# Nanobody mutants against a peptidase C39 domain-containing protein

Target, a peptidase C39 domain-containing protein from unclassified Queuovirinae: MTIKLQHQPDQITCVSACAAMLMDRPVEAVVDEFHDDFYNYFIELDSYLAKHGVKLERTLNRQFLEHGAVYVLLVPSLNSHAHFHQVLADTRGAEVKIYDPARKGTQRYVGPCQAVEPGETEIISWVIDYKVVKAPAIGVE

Starting nanobody, numbered sequentially along the chain: QLQLVESGGGLVQAGGSMRLSCAASRNIGRLAVGWHRQAPGKQRELVAKIYRGLTLYADSVKGRFTISRDNTKNTVYLQMNSLKVEDTAVYYCAASGFDYYPDYWGQGTQVTVSS

Predicted structure:
């Protein structure tokens, strides 16, 4: 099963959009359910997703994307100078696929060694926030 | 409650180096922590921040300043090299969840760069 790309509805909801893609739930519903609690430090992304059958794991490997997995990555924002951004990387296929929830019509990351179109930037630097251990909606386990 | 305490400021000649420290009263591994500065008559501006190993810098300090974190000491550092007179400011440590508006601020430490 492949990840269905969704877009954050505003400048501060990229984490909700990543969660929505991992659950295959509408991003608007996830924002309504999750964003304020996350923003106010009541819940972390992995704790929220655990309630929905998605398991994330922090790993000692913060840098190297291994084949056959899905990762949650932290990257510099292309759209908000000096801000962080979150994207998904899927390494289960022949090439690394990047699912960047940046708002439609804005700059976004794409996978390495892909043709780059206007508005796209090849990902070259990241930190692994989580490895996805279980996500039934996208075919992990 | 999180308390942030800056140290390491003072007087330094242009071209010199200085290291600021921000000690946190508890574990900050889940927080974005950064340094902001305010020069006389100017608005406070972001200098550098770090979140889970990812670092970001203002253009004016790239290549000269380095932010780092020691989670075992609950401390964030700002190494400032090749200092310029325009780096003169009060430097504040600040923390927030993810990349949101900072919720916690330190008292500030003065950095003065003389020519």
């Amino acid at each position: 099963m492949t990840i269905k790309l969704q877009h954050q509805p505003d400048q501060i909801t990229c984490v909700s959009a990543c969660a929505a893609m991992l659950m295959d739930r509408p991003v608007e519903a996830v924002v309504d359910e999750f964003h304020d609690d996350f923003y106010n430090y009541f819940i972390e992304l992995d704790s929220y997703l655990a309630k929905h059958g998605v398991k994330l794991e922090r790993t000692l490997n913060r840098q190297f994307l291994e084949h056959g997995a899905v990762y949650v990555l932290l990257v510099p924002s292309l759209n908000s100078h000096a801000h962080f951004h979150q994207v998904l990387a899927d390494t289960r296929g022949a090439e690394v696929k990047i699912y960047d929830p940046a708002r439609k019509g804005t700059q976004r990351y794409v996978g390495p060694c892909q043709a780059v179109e206007p508005g796209e930037t090849e990902i070259i630097s990241w930190v692994i926030d989580y490895k996805v251990v279980k996500a039934p909606a996208i075919g992990v386990e | 409650q999180l308390q942030l305490v800056e140290s390491g400021g003072g007087l330094v000649q242009a071209g010199g180096s200085m290291r600021l420290s921000c000690a946190a009263s508890r574990n900050i591994g889940r927080l974005a922590v950064g340094w902001h500065r305010q020069a006389p008559g100017k608005q406070r501006e972001l200098v550098a921040k770090i979140y889970r190993g990812l670092t970001l810098y203002a253009d004016s300090v790239k290549g000269r300043f380095t932010i780092s974190r020691d989670n075992t000491k609950n401390t964030v550092y700002l190494q400032m090299n090749s200092l310029k007179v325009e780096d003169t400011a009060v430097y504040y440590c600040a923390a927030s969840g993810f990349d949101y508006y900072p919720d916690y601020w330190g008292q500030g430490t003065q950095v003065t760069v003389s020519s």

All structures and outcomes described here are computed predictions rather than experimental measurements.

## G to S at position 53

The binder's G53, in CDR2, only grazes target V127. Serine here is predicted to be deleterious, and the starting design remains the parent sequence. The mutant cannot be placed reliably on the target, so its contacts offer no explanation, though the loop may need a backbone conformation that favors glycine.

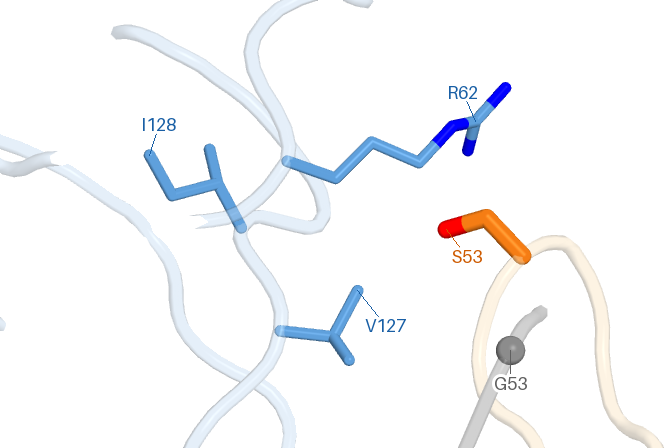
G to S at position 53 near target R62, V127 and I128, with the old residue gray, the new one orange and the target blue. Only one of the repeated predictions is pictured each time, with dashes for its possible hydrogen bonds; some don't hold up in repeat predictions, and the text doesn't count them.

## D to E at position 103

In CDR3, D103 hydrogen-bonds to target Y41. With glutamate the modelled interface improves, and this mutant becomes the parent sequence.

E103 itself hardly reaches Y41, and the gains lie elsewhere. Binder R30 bonds to the backbone of target I43, binder A32 meets target F84, and binder F98 makes a backbone-to-backbone hydrogen bond with F84 while leaving target F38. The longer side chain may let the loops settle differently.

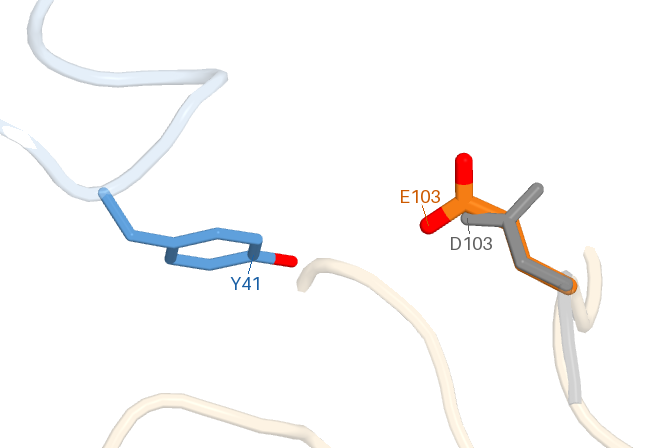
D to E at position 103 beside target Y41, with the old binder superimposed on the new pose.

## R to D at position 30, L to I at position 54, G to F at position 97

R30, in CDR1, forms a salt bridge with target E44 and bonds to the backbone of Y41 and I43. Binder L54 lies against target L74, V75, P76, F84 and V127, while binder G97 skims Y41.

The modelled interface deteriorates sharply, and none of the mutations is kept. No dependable pose emerges. An acid near E44, a β-branch on the hydrophobic patch or a ring replacing glycine could each be responsible.

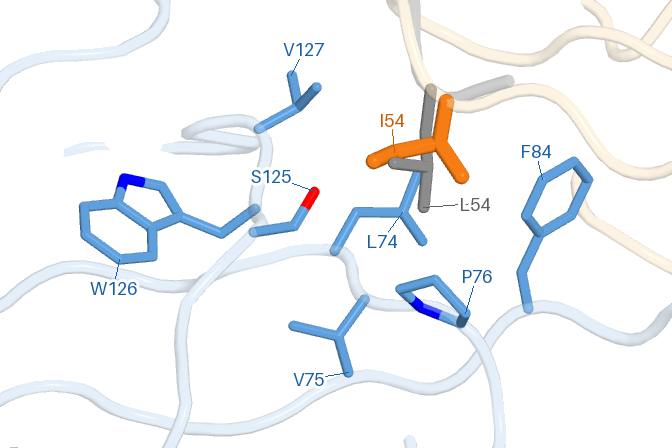
L to I at position 54 among target residues including L74, P76, F84 and V127.

## R to G at position 30, L to I at position 56, G to P at position 97

Binder R30 and G97 start from the same contacts around target Y41, and L56, in CDR2, rests on target P76, A82, H83 and F84. This combination is predicted to be deleterious, so the parent sequence stands.

In the binder, G30 gives up the salt bridge and hydrogen bonds, I56 loses target P76, and P97 settles against target Y39 and Y41. Binder D99 gains bonds to target H83, but binder F98 loses its backbone bond to F84. The cost cannot be assigned to any one mutation.

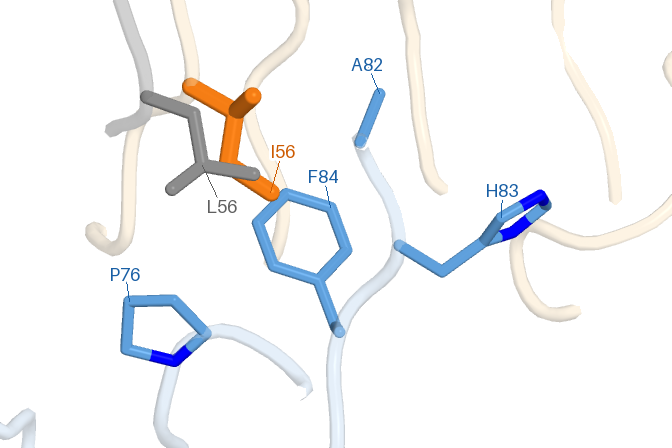
L to I at position 56 with target P76, A82, H83 and F84.

## L to K at position 56

Here binder L56 changes alone, at its seat on target P76, A82, H83 and F84. Lysine is predicted to be strongly deleterious, and leucine stays. The mutant's placement is uncertain, but putting a charge against this largely nonpolar surface probably carries a desolvation cost.

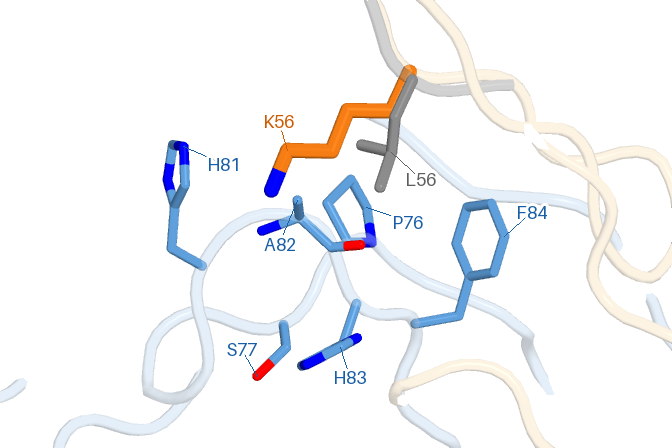
L to K at position 56, overlaid on the parent's pose near target P76, A82, H83 and F84.

## Y to D at position 101

Y101, in CDR3, makes only glancing contact with target H83. The modelled interface improves with aspartate, which is carried forward.

D101 hydrogen-bonds to H83 through both backbone and side chain. Binder Y100 also gains a bond to target Y41, while binder L56 slips off H83. A short hydrogen-bond acceptor seems a better partner for this histidine than a loosely placed ring.

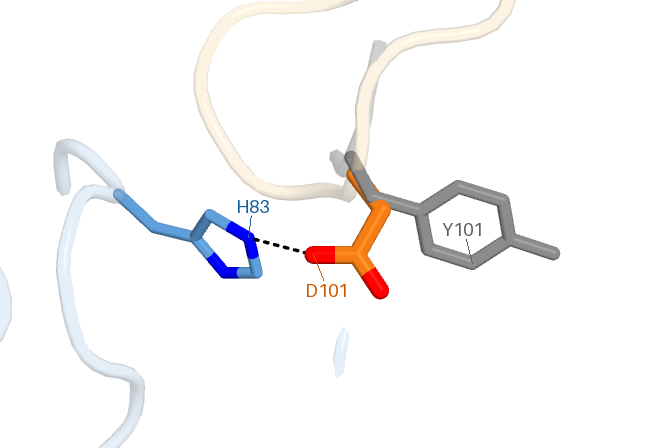
Y to D at position 101 beside target H83.

## L to I at position 56

Binder L56 now touches target P76, A82 and F84. The swap to isoleucine is predicted to be neutral and is not adopted. I56 reaches the same residues, although binder R30 and Y100 lose their hydrogen bonds to target Y41. A hydrophobic side chain of equal size apparently serves about as well.

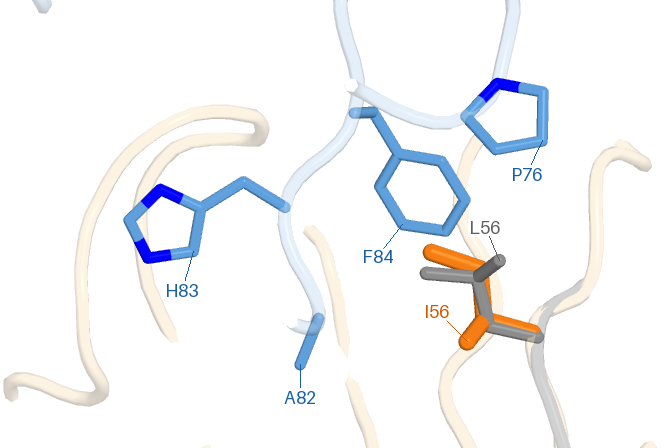
L to I at position 56, shown with target P76, A82, H83 and F84.

## L to I at position 31

In CDR1, L31 leans on target Y41. With isoleucine the modelled interface deteriorates, leaving the parent sequence unchanged.

I31 still meets Y41, but binder R30 no longer lies against that tyrosine and binder A32 parts from target F84. The site seems sensitive to shape, and branching near the backbone may displace the neighboring residues.

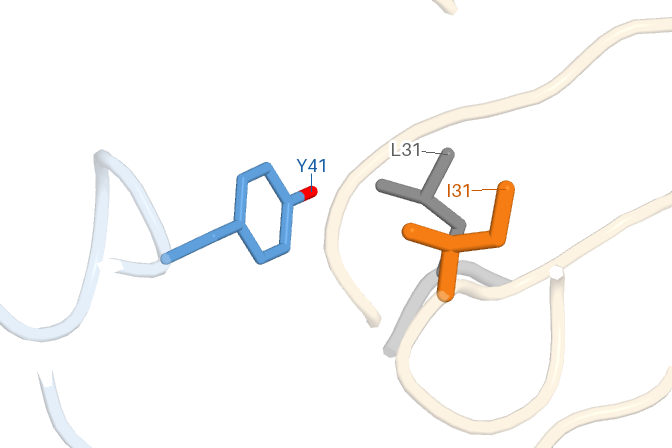
L to I at position 31 next to target Y41.

## D to N at position 101

Binder D101 holds target H83 through backbone and side-chain hydrogen bonds. Its amide counterpart is predicted to be deleterious, so aspartate remains.

N101 keeps only the side-chain bond, and binder Y100 loses its bond to target Y41. Since the two residues are nearly the same size, the carboxylate's charge or greater strength as an acceptor probably matters.

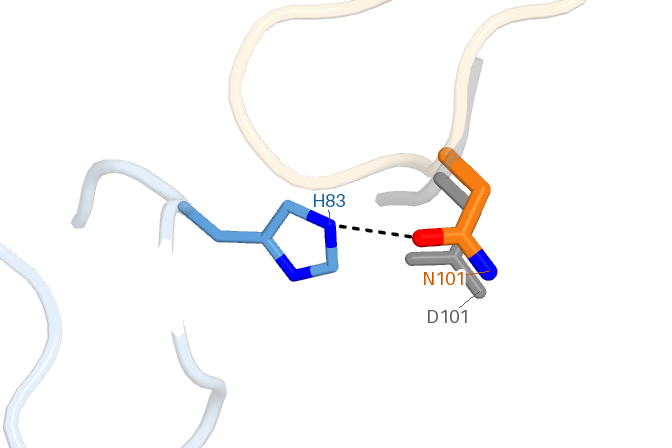
D to N at position 101 with target H83.

## G to F at position 53

Binder G53 still sits just within reach of target V127. On changing it to phenylalanine, the modelled interface deteriorates markedly, and the mutant is dropped.

The ring lies against target R62 and V127, but the adjacent binder R52 loses its backbone bond to R62, and binder R30 and Y100 lose bonds to target Y41. With serine also unfavorable, this loop likely depends on glycine's flexibility or small size more than it profits from added contact.

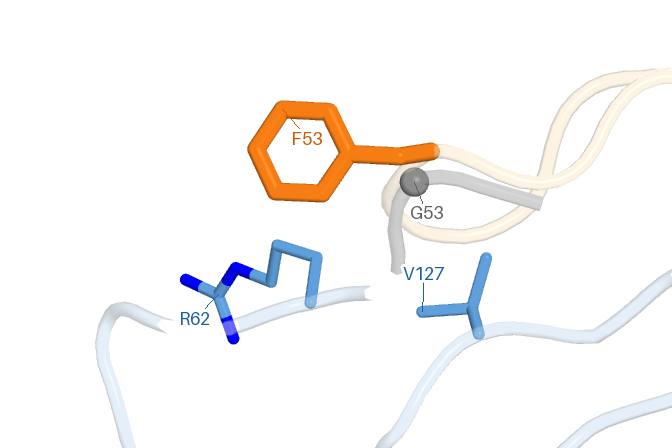
G to F at position 53 with target R62 and V127.

## K to L at position 49

K49, in CDR2, hydrogen-bonds to the backbone of target A82 and lies along F84. Leucine is predicted to be highly deleterious and is not retained.

L49 keeps the F84 contact without the bond, and the whole pose shifts. Binder S96 and G97 gain bonds to the target backbone, while binder L31 leaves target Y41, framework L46 leaves target A82, and binder R52 loses its bond to target R62. Leucine's branched bulk may be what unseats the nanobody.

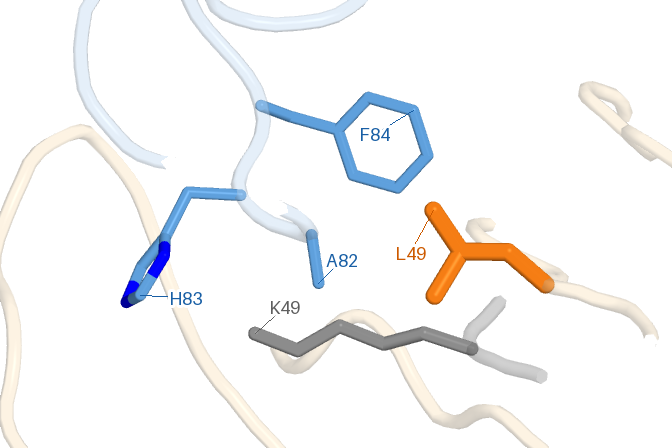
K to L at position 49 near target A82, H83 and F84.

## K to S at position 49

The same binder lysine, bonded to target A82 and touching F84, now becomes serine. The modelled interface is essentially unchanged in quality, and the parent sequence keeps K49.

S49 also touches F84 without bonding to A82. That bond therefore looks dispensable, which points to shape as the more likely trouble with leucine.

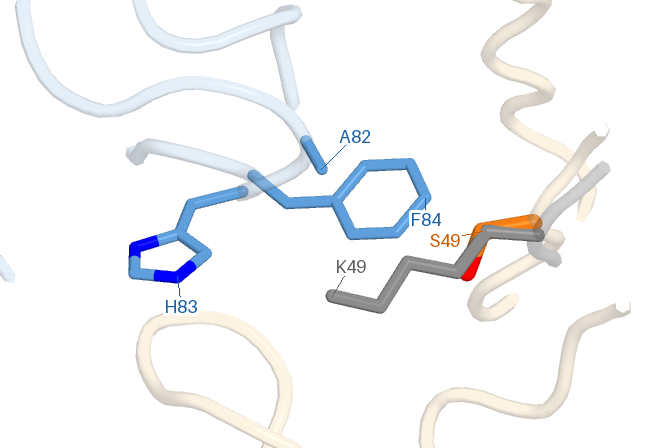
K to S at position 49 near target A82, H83 and F84.

## S to L at position 96

S96, in CDR3, brushes target Y41. Leucine at this position is predicted to be severely deleterious, so serine stays.

L96 engages Y41 no better, while binder F98 loses target Q86 and binder Y100 loses its bond to Y41. The extra bulk may distort CDR3, but these modest changes do not fully explain so large an effect.

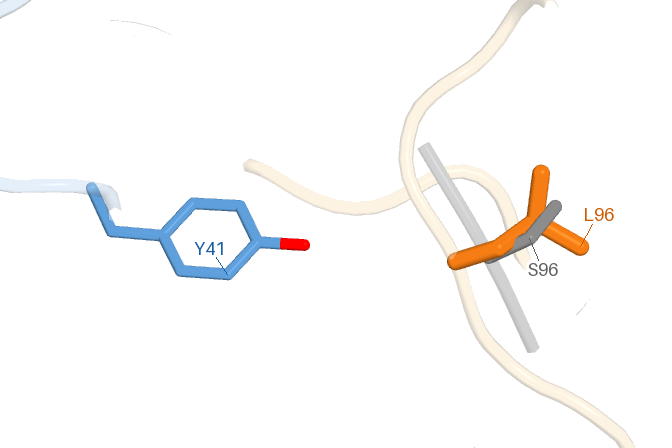
S to L at position 96 beside target Y41.

## R to G at position 30, G to P at position 97, Y to G at position 100

Binder R30 pairs with target E44 and bonds to the backbone of Y41 and I43. In CDR3, G97 grazes target Y41, and Y100 bonds to it while resting on target I12 and Y39. Together the mutations are predicted to be beneficial, and all three enter the parent sequence.

Both new glycines make only marginal contact, but P97 sits against target Y39 and binder D99 gains a hydrogen bond to that tyrosine. Proline may stiffen the loop while glycine at 100 gives it room to adjust. The mutations at 30 and 97 also appeared in an unfavorable mutant that had I56, Y100 and Y101, so context seems to matter and none can be credited alone.

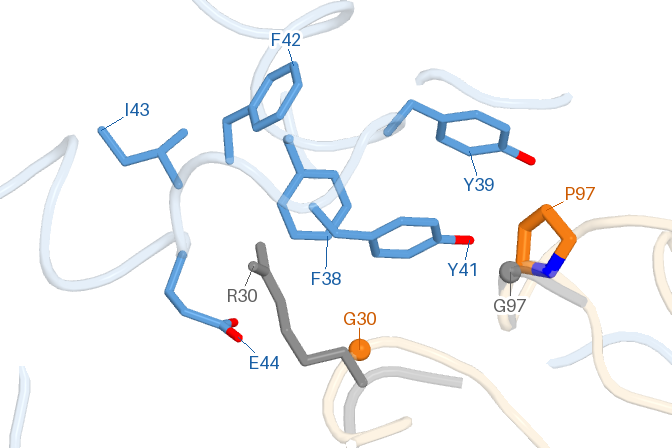
R to G at position 30 and G to P at position 97, with target residues including Y39, Y41, I43 and E44.

## L to V at position 56

In this parent sequence, binder L56 covers target A82 and F84. The modelled interface deteriorates with valine, and leucine is retained. V56 reaches only F84, and binder D99 loses its backbone bond to target H83. Because isoleucine was tolerated, shorter reach is a likelier cause than β-branching.

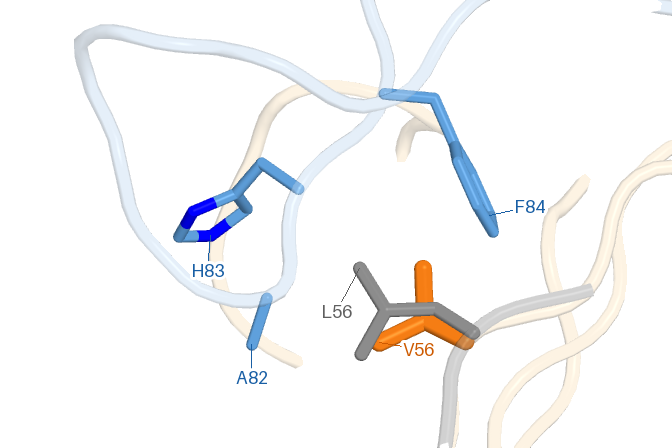
L to V at position 56 with target A82, H83 and F84.

## L to Y at position 31

Binder L31 again starts against target Y41. Tyrosine is predicted to be very deleterious and is not carried forward.

Y31 finds no stable contact with the target. Binder P97 and F98 move onto Y41 instead, the proline leaving target Y39 and the phenylalanine leaving target C14 and V15. The larger ring probably cannot fit where leucine does, and CDR3 seems to rearrange in response.

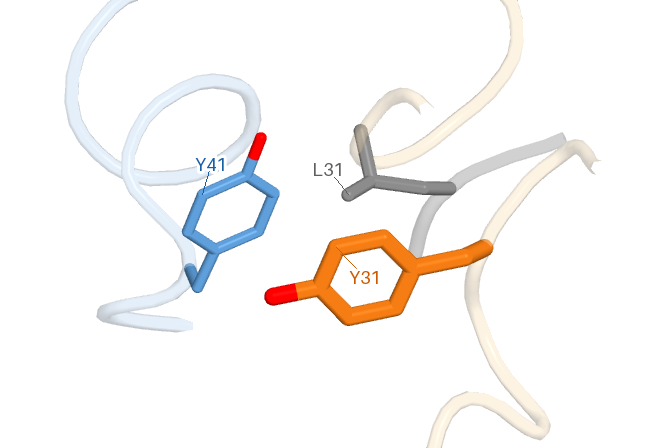
L to Y at position 31 near target Y41.

## The resulting design and what the predictions favor

The best design combines D to E at position 103, Y to D at position 101, and the joint mutations R to G at position 30, G to P at position 97 and Y to G at position 100. Its interface is modelled with confidence and is predicted to be far better than that of the starting nanobody.

Final sequence: QLQLVESGGGLVQAGGSMRLSCAASRNIGGLAVGWHRQAPGKQRELVAKIYRGLTLYADSVKGRFTISRDNTKNTVYLQMNSLKVEDTAVYYCAASPFDGDPEYWGQGTQVTVSS

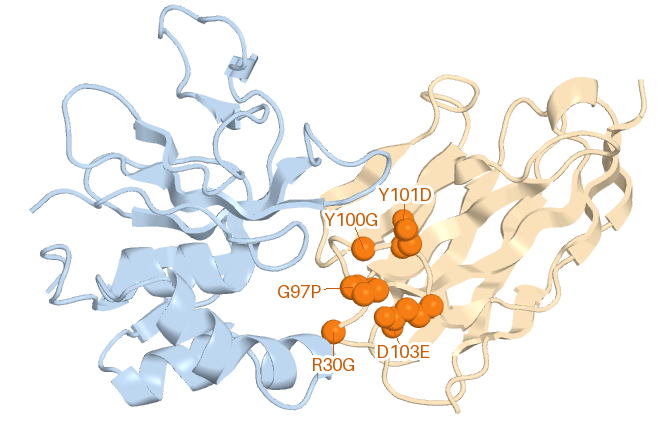
The final complex, with the target pale blue, the binder pale orange and the side chains that differ from the start as orange spheres.

The predictions favor hydrophobic coverage of the target strands around L74 and F84, supplied by binder Y51, L54, L56 and F98. F98 also reaches target C14, V15, H85 and Q86 and pairs with the F84 backbone, while binder R52 forms salt bridges with target E44 and D129. Of these positions only 56 is varied alone, and it suits an aliphatic side chain the size of leucine. The importance of the others is inferred from their contacts.

Around this core, the favored binder has leucine at 31 against target Y41, aspartate at 101 bonded to target H83, and glutamate at 103, which seems to act indirectly. Binder P97 and D99 engage target Y39, with the proline favored as part of a set with glycines at 30 and 100. Position 49 accepts lysine or serine.

The predictions argue against replacing binder G53, placing leucine at 49 or 96, using lysine or valine at 56, or putting isoleucine or tyrosine at 31. Small residues that scarcely touch this target are not necessarily spaces to fill: added bulk at 53 and 96 comes with lost contacts elsewhere and a much poorer modelled interface.